The target was a Halobacterial output domain-containing protein from Natrialbaceae.

Target sequence: MSTPPTHTTDVELLERDADEGTAVLSYDLADRPTVAVVDAVATVEGVDPISLEPLHDAVDTDALDRLVGHTRSNGDVRVTFAFAGYEVEIEIGSAGRIRLEPRDR

Starting minibinder sequence: SNVIEIELPAHFRKYAKEFRRQGATVTPNPDGTPTLRFEIYNLERIYRMADRARRRSTDTSLVLLYRKILRMRDELMAAQ

Predicted complex (target, then binder):
């Protein structure tokens, strides 16, 4: 039985430092930021997004998703938090970007 | 294959009863994580259960599960 070799996510990897493990990804601003964050980590880890720990243990997911409406009236927002072994920085506004920096150092 | 299996993180254990009600088997792995197993003909029931659950909750895990099930449904439809 042929099985697809990769898990599909809705984010695009823009940059990856193989030595440091840092990554920059883009996401569609129409998507929920919470889903985009999980997709970003899943992409760099090469795992199914469903297998990751719950995001709501790391950040107020309702608050994060509501920022989409806020930025339409008030400009770009950047949020930083720890999740799944990364320091996550997500930009919500004119561009959808996520930076992941491993926290192990 | 006529059977779908999904390994889920431990926090999905709270939905085990509802998955079983929709025709799935939920089996604990040694590490406590549940494996969800169901026949493809129950896919629409599992899909509707996940959709209802995610609508009432902002749990991102439910949104991801719903998306995974939806993609499985779409892939099966495309293979027909």
């Amino acid at each position: 039985m042929s099985t697809p070799p990769t898990h599909t996510t809705d984010v695009e990897l823009l940059e990856r430092d193989a030595d440091e493990g840092t990554a920059v990804l883009s996401y569609d601003l129409a998507d929920r930021p919470t889903v985009a964050v999980v997709d970003a980590v899943a992409t760099v880890e090469g795992v199914d997004p469903i297998s990751l720990e719950p995001l709501h243990d790391a950040v107020d997911t309702d608050a994060l998703d509501r920022l989409v409406g806020h930025t339409r009236s008030n400009g770009d927002v950047r949020v930083t938090f720890a999740f799944a072994g990364y320091e996550v920085e997500i930009e919500i506004g004119s561009a959808g970007r996520i930076r992941l920096e491993p926290r192990d150092r | 294959s006529n059977v779908i299996e999904i390994e889920l993180p431990a926090h999905f254990r709270k939905y085990a009863k509802e998955f079983r009600r929709q025709g799935a088997t939920v089996t604990p792995n040694p590490d406590g994580t549940p494996t969800l197993r169901f026949e493809i003909y129950n896919l629409e029931r599992i899909y509707r259960m996940a959709d209802r659950a995610r609508r009432r909750s902002t749990d991102t895990s439910l949104v991801l599960l719903y998306r995974k099930i939806l993609r499985m449904r779409d892939e099966l439809m495309a293979a027909q």

All structures and effects described here were predicted by a model, and none was measured.

Trial 1 changed the binder's leucine 64 to tyrosine and arginine 71 to isoleucine, both in helix 3. Leu64 had rested against target Val38 and Pro49, while Arg71 had made a salt bridge to target Asp10 and a hydrogen bond to the backbone of target Thr8. Predicted binding was much weaker, so the starting sequence remained the working design. No reliable complex emerged, perhaps because tyrosine was too bulky or isoleucine could not supply the polar links.

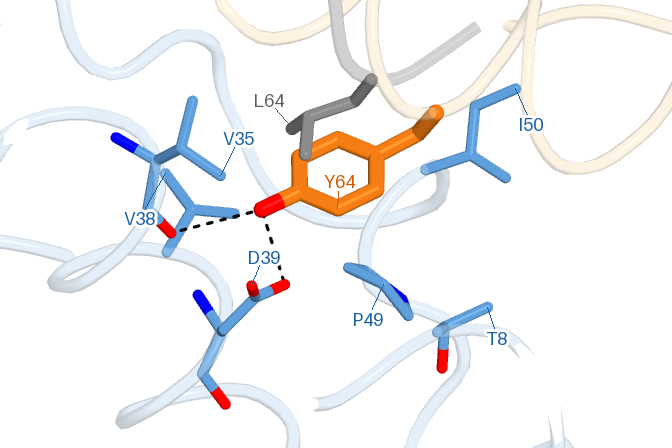
Leucine 64 to tyrosine near target Val38 and Pro49, with the old side chain gray, the new one orange and target residues blue. Throughout, dashed lines are the polar contacts of just the one model drawn; the text goes by what most predictions agree on, which may be fewer bonds.

Trial 2 took alanine 50 to isoleucine, arginine 67 to lysine and alanine 79 to glutamine. Only Arg67, in helix 3, had steadily engaged the target, pairing with its Asp10 and Asp39. Computed binding went down. The binder's placement became uncertain; lysine may have bridged two carboxylates less well, though either alanine replacement could have contributed.

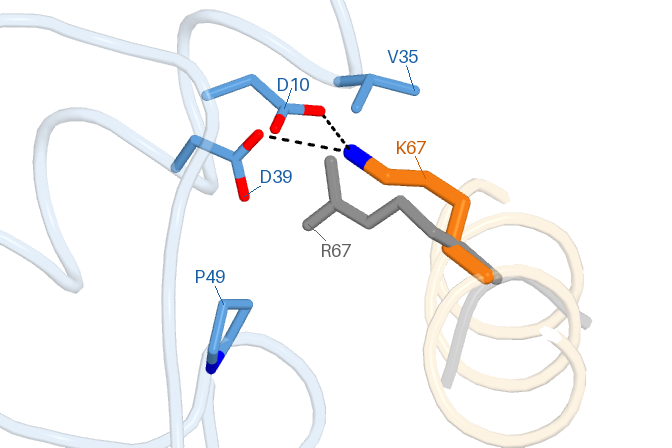
Arginine 67 to lysine, with target Asp10 and Asp39.

Trial 3 altered helix 3: valine 63 to tyrosine, arginine 67 to histidine and lysine 68 to leucine. Alongside the Arg67 salt bridges, Val63 had touched target Val35, and Lys68 had paired with target Asp48 while lying against target Ile50. The set was expected to hurt badly. The model found no dependable fit, plausibly because two positive charges facing aspartates were gone.

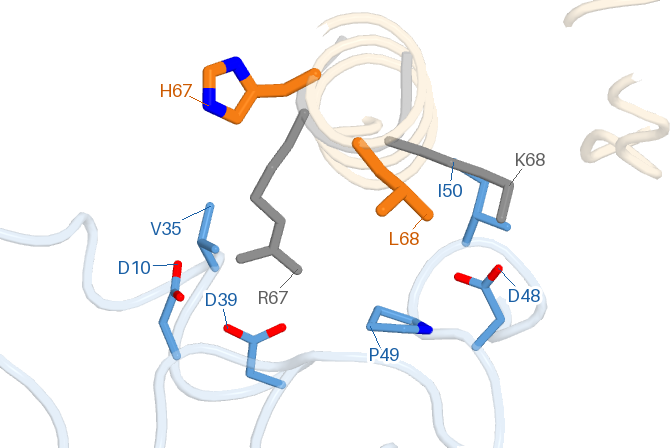
Lysine 68 to leucine and arginine 67 to histidine, overlaid on the earlier pose near target Asp10, Asp39 and Asp48.

Trial 4 combined phenylalanine 12 to leucine, threonine 58 to serine and arginine 71 to asparagine. The loop residues Phe12 and Thr58 had contacted target Ile50 and Asp62 respectively, and Arg71 had held target Thr8 and Asp10. Predicted binding was weaker. The docking was unclear, but short, neutral asparagine could not have kept the salt bridge.

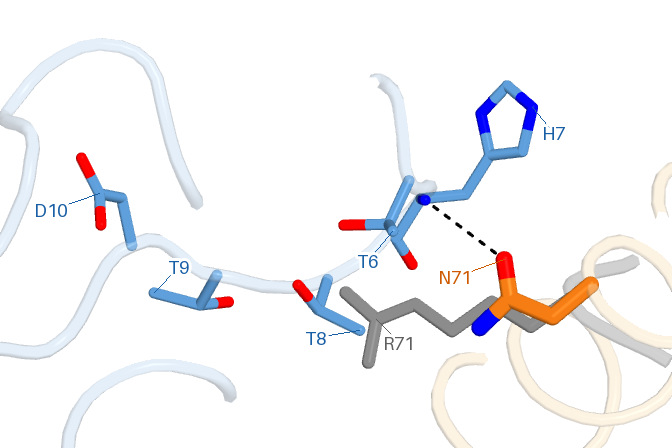
Arginine 71 to asparagine, with target Thr8 and Asp10.

Trial 5 changed serine 1 to glutamine, arginine 67 to glutamate and arginine 71 to proline. Ser1 had no steady partner, whereas both arginines had paired with target aspartates. Computed binding went down sharply, leaving no trustworthy pose. Glutamate probably repelled those aspartates, and proline may have disrupted helix 3.

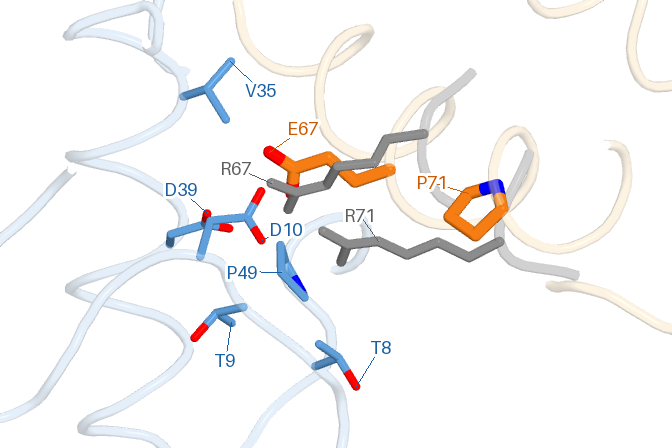
Arginine 71 to proline and arginine 67 to glutamate, overlaid on the earlier pose near target Asp10 and Asp39.

Trial 6 made two loop replacements, histidine 11 to lysine and threonine 58 to arginine. His11 had leaned on target Pro54, and Thr58 had hydrogen-bonded to target Asp62. The pair was predicted to diminish binding greatly. No clear arrangement emerged; long, flexible side chains may have suited these close contacts poorly.

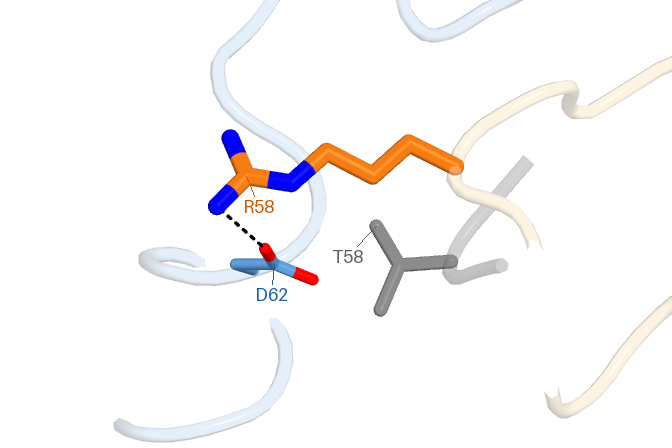
Threonine 58 to arginine, with target Asp62.

Trial 7 took alanine 53 to tyrosine in helix 2 and methionine 77 to leucine in helix 3. Neither old residue had steadily touched the target. Predicted binding was much stronger, and this became the working design. The new residues made no steady target contact either, but binder His11 gained a hydrogen bond to the backbone of target Leu52, and the backbones of binder Arg54 and Arg55 gained hydrogen bonds to target Arg32. One or both replacements may have settled the binder into a better-fitting shape.

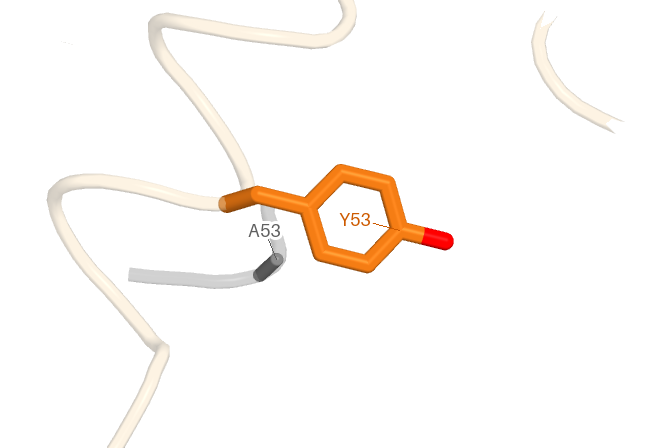
Alanine 53 to tyrosine, with the old binder overlaid on the new pose and no target residue near enough to draw.

Trial 8 changed histidine 11 to tyrosine, serine 57 to glutamine and threonine 60 to asparagine. In the working design, His11 had engaged target Leu52 and Pro54, the loop backbone at Ser57 had bonded to target Arg32, and Thr60 in helix 3 had hydrogen-bonded to target Thr34 while touching target Val35. The combination was expected to hurt severely. The complex was poorly defined, possibly because larger side chains upset closely spaced hydrogen bonds.

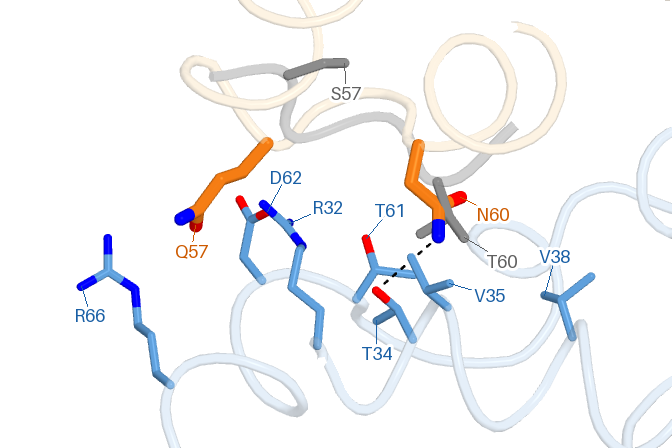
Threonine 60 to asparagine and serine 57 to glutamine, with target Arg32, Thr34 and Val35.

Trial 9 introduced serine 57 to tyrosine, leucine 64 to phenylalanine and lysine 68 to leucine. Their target partners had been Arg32 for Ser57, Val38 and Pro49 for Leu64, and Asp48 and Ile50 for Lys68. Computed binding fell steeply. Without a credible pose, crowding at position 64 and a lost salt bridge were only possible causes.

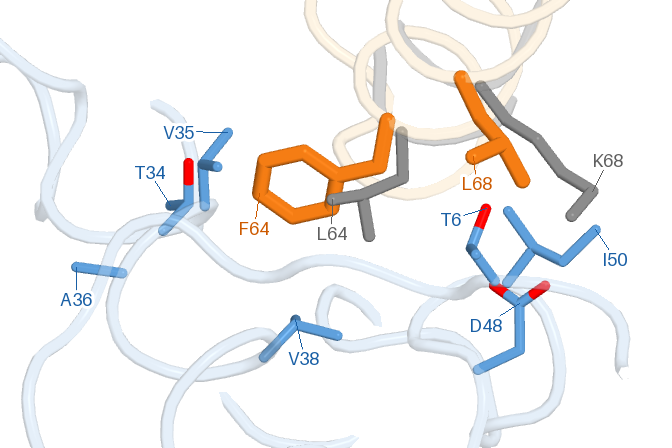
Lysine 68 to leucine and leucine 64 to phenylalanine, overlaid on the earlier pose near target Val38, Asp48 and Ile50.

Trial 10 changed arginine 73 to valine and aspartate 74 to glutamate, at helix 3 positions lacking steady target contacts. Predicted binding was about the same, and the pair was not adopted. Glu74 reached target Thr3 and Thr6, and binder Arg71 met target His7, but these contacts near the target's N terminus apparently added little.

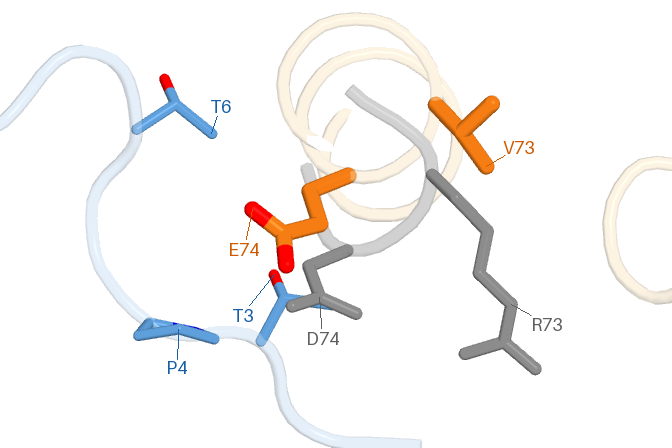
Aspartate 74 to glutamate and arginine 73 to valine, with target Thr3, Pro4 and Thr6.

Trial 11 took arginine 54 to asparagine, arginine 56 to lysine and serine 61 to arginine. The Arg54 backbone had bonded to target Arg32, which Arg56 only grazed, and Ser61 had brushed target Pro54. These were predicted to diminish binding substantially. The binder could not be placed reliably; arginine may have been too large at position 61.

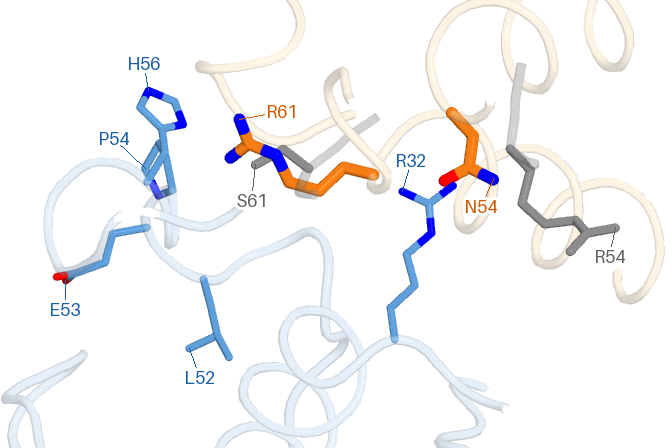
Arginine 54 to asparagine and serine 61 to arginine, overlaid on the earlier pose near target Arg32 and Pro54.

Trial 12 paired arginine 54 to lysine with arginine 71 to glycine. Arg54 had held target Arg32 through its backbone, and Arg71 had linked target Thr8 and Asp10. Predicted binding was far weaker. Gly71 kept neither link, Lys54 only skimmed target Arg32, and the hydrogen bonds from binder His11, Arg55 and Ser57 vanished. The losses suggested a broad loosening, which either replacement could have started.

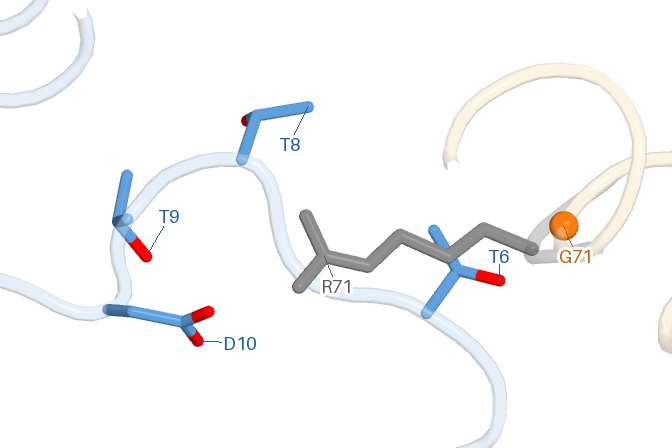
Arginine 71 to glycine, with target Thr8 and Asp10.

Trial 13 changed arginine 56 to tyrosine, leucine 64 to glutamine and lysine 68 to arginine. Arg56 had grazed target Arg32, Leu64 had covered target Val38 and Pro49, and Lys68 had met target Asp48 and Ile50. Computed binding went down heavily. No convincing complex formed, perhaps because polar glutamine suited the hydrophobic patch poorly.

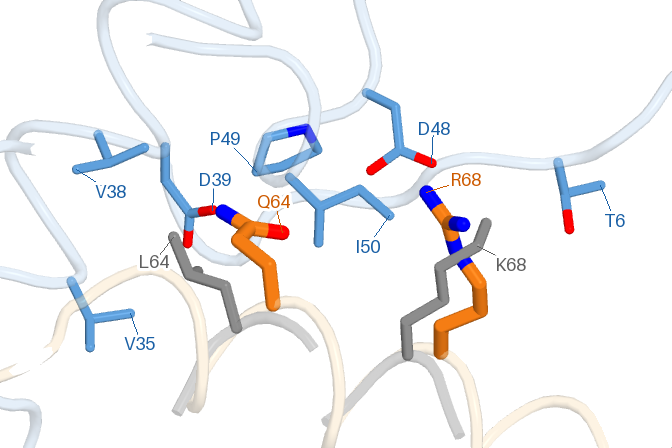
Leucine 64 to glutamine and lysine 68 to arginine, overlaid on the earlier pose near target Val38, Asp48 and Pro49.

Trial 14 took arginine 54 to histidine and leucine 65 to alanine. The Arg54 backbone had bonded to target Arg32, and Leu65 in helix 3 had sat against target Ile50. The pair was expected to hurt greatly. The pose was unresolved, though alanine was probably too short to cover that isoleucine.

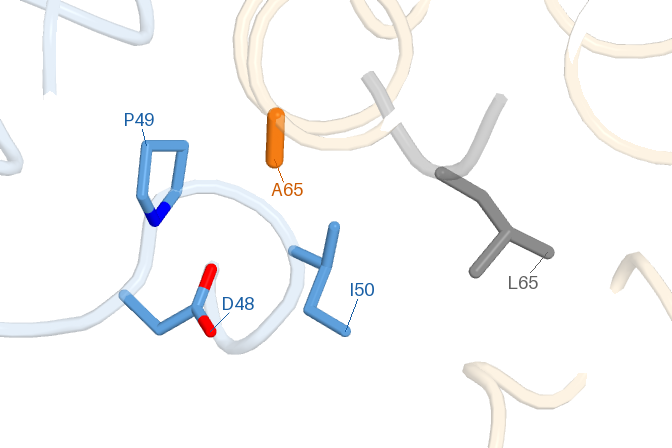
Leucine 65 to alanine, overlaid on the earlier pose near target Ile50.

Trial 15 changed arginine 67 to lysine and glutamate 75 to lysine. Arg67 had bridged target Asp10 and Asp39, while Glu75 had lightly touched target Thr6. Predicted binding was weaker. Lys67 kept both salt bridges, and Lys75 had no steady partner, so the contacts explained little. Together with trial 2, this hinted that arginine's broad charged group fitted better, although neither trial isolated it.

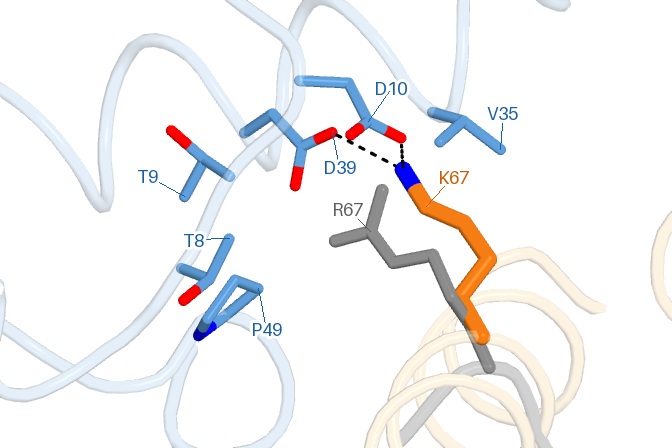
Arginine 67 to lysine, with target Asp10, Val35 and Asp39.

Trial 16 combined phenylalanine 12 to valine with threonine 60 to phenylalanine. Phe12 had just reached target Ile50, and Thr60 had nestled against target Thr34 and Val35. Computed binding dropped a long way. The model settled on no firm placement; a ring at position 60 would have removed the hydrogen-bonding hydroxyl and may have crowded the target helix.

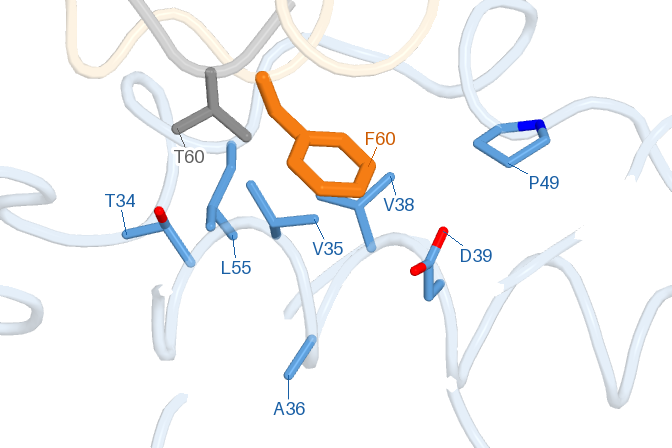
Threonine 60 to phenylalanine, overlaid on the earlier pose near target Thr34 and Val35.

Trial 17 changed arginine 45 to glutamate in helix 2, along with arginine 73 to valine and aspartate 74 to glutamate. None had steadily contacted the target. The set was predicted to boost binding, and all three entered the working design. The new residues also lacked steady target contacts. Since the latter two had been neutral in trial 10, Glu45 appeared to make the difference, possibly by easing charge repulsion within the arginine-rich helix 2.

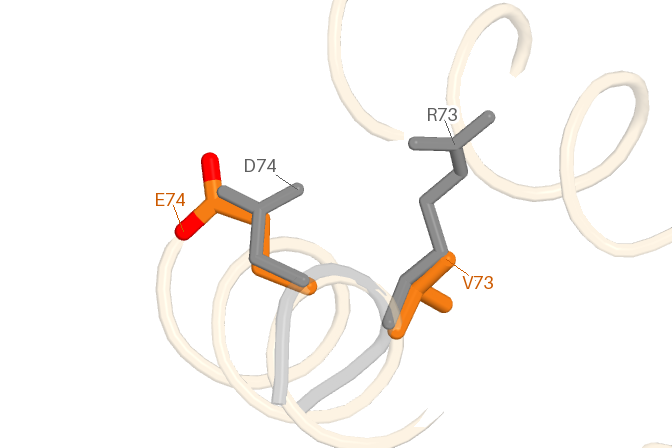
Aspartate 74 to glutamate and arginine 73 to valine, with no target residue near enough to draw.

Trial 18 took leucine 8 to glutamine and arginine 54 to glycine. Leu8, in a loop, had brushed target Ile50, and the Arg54 backbone had bonded to target Arg32. Predicted binding was much weaker. Binder Pro9 gained contact with target Ile50, but Gln8 had no steady partner and Gly54 lost the hydrogen bond. Flexible glycine may have loosened the end of helix 2.

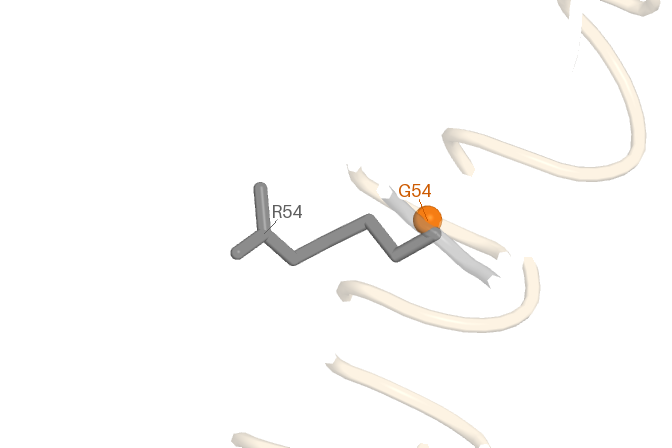
Arginine 54 to glycine, with no target residue close enough to show.

The best design came from trial 17, with far stronger predicted binding than the start. It carried arginine 45 to glutamate, alanine 53 to tyrosine, arginine 73 to valine, aspartate 74 to glutamate and methionine 77 to leucine.

Final sequence: SNVIEIELPAHFRKYAKEFRRQGATVTPNPDGTPTLRFEIYNLEEIYRMADRYRRRSTDTSLVLLYRKILRMVEELLAAQ

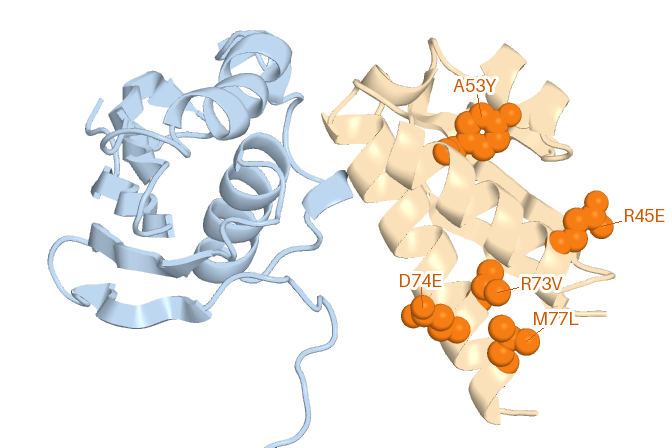
The final complex, with the target pale blue, the binder pale orange and side chains differing from the start as orange spheres.

The predictions favored a binder whose helix 3 carried the interface with modestly sized side chains: Thr60 hydrogen-bonding to target Thr34, and hydrophobic Val63, Leu64 and Leu65 covering target Val35, Val38, Pro49 and Ile50. Beside these, they favored positive charges, with Arg67, Lys68 and Arg71 facing the target's Asp10, Asp39 and Asp48. Further support came from binder Pro9 on target Ser51, binder His11 on target Leu52 and Pro54, and the binder backbone at positions 54, 55 and 57 bonding to target Arg32.

They disfavored variants with aromatic rings at binder positions 60, 63 or 64, a polar residue at 64, a small one at 65, lost positive charge at 67, 68 or 71, or replacement of His11 or Arg54, though each was tested only alongside other replacements. The predicted gains came from preserving the contact face and changing residues that did not steadily touch the target.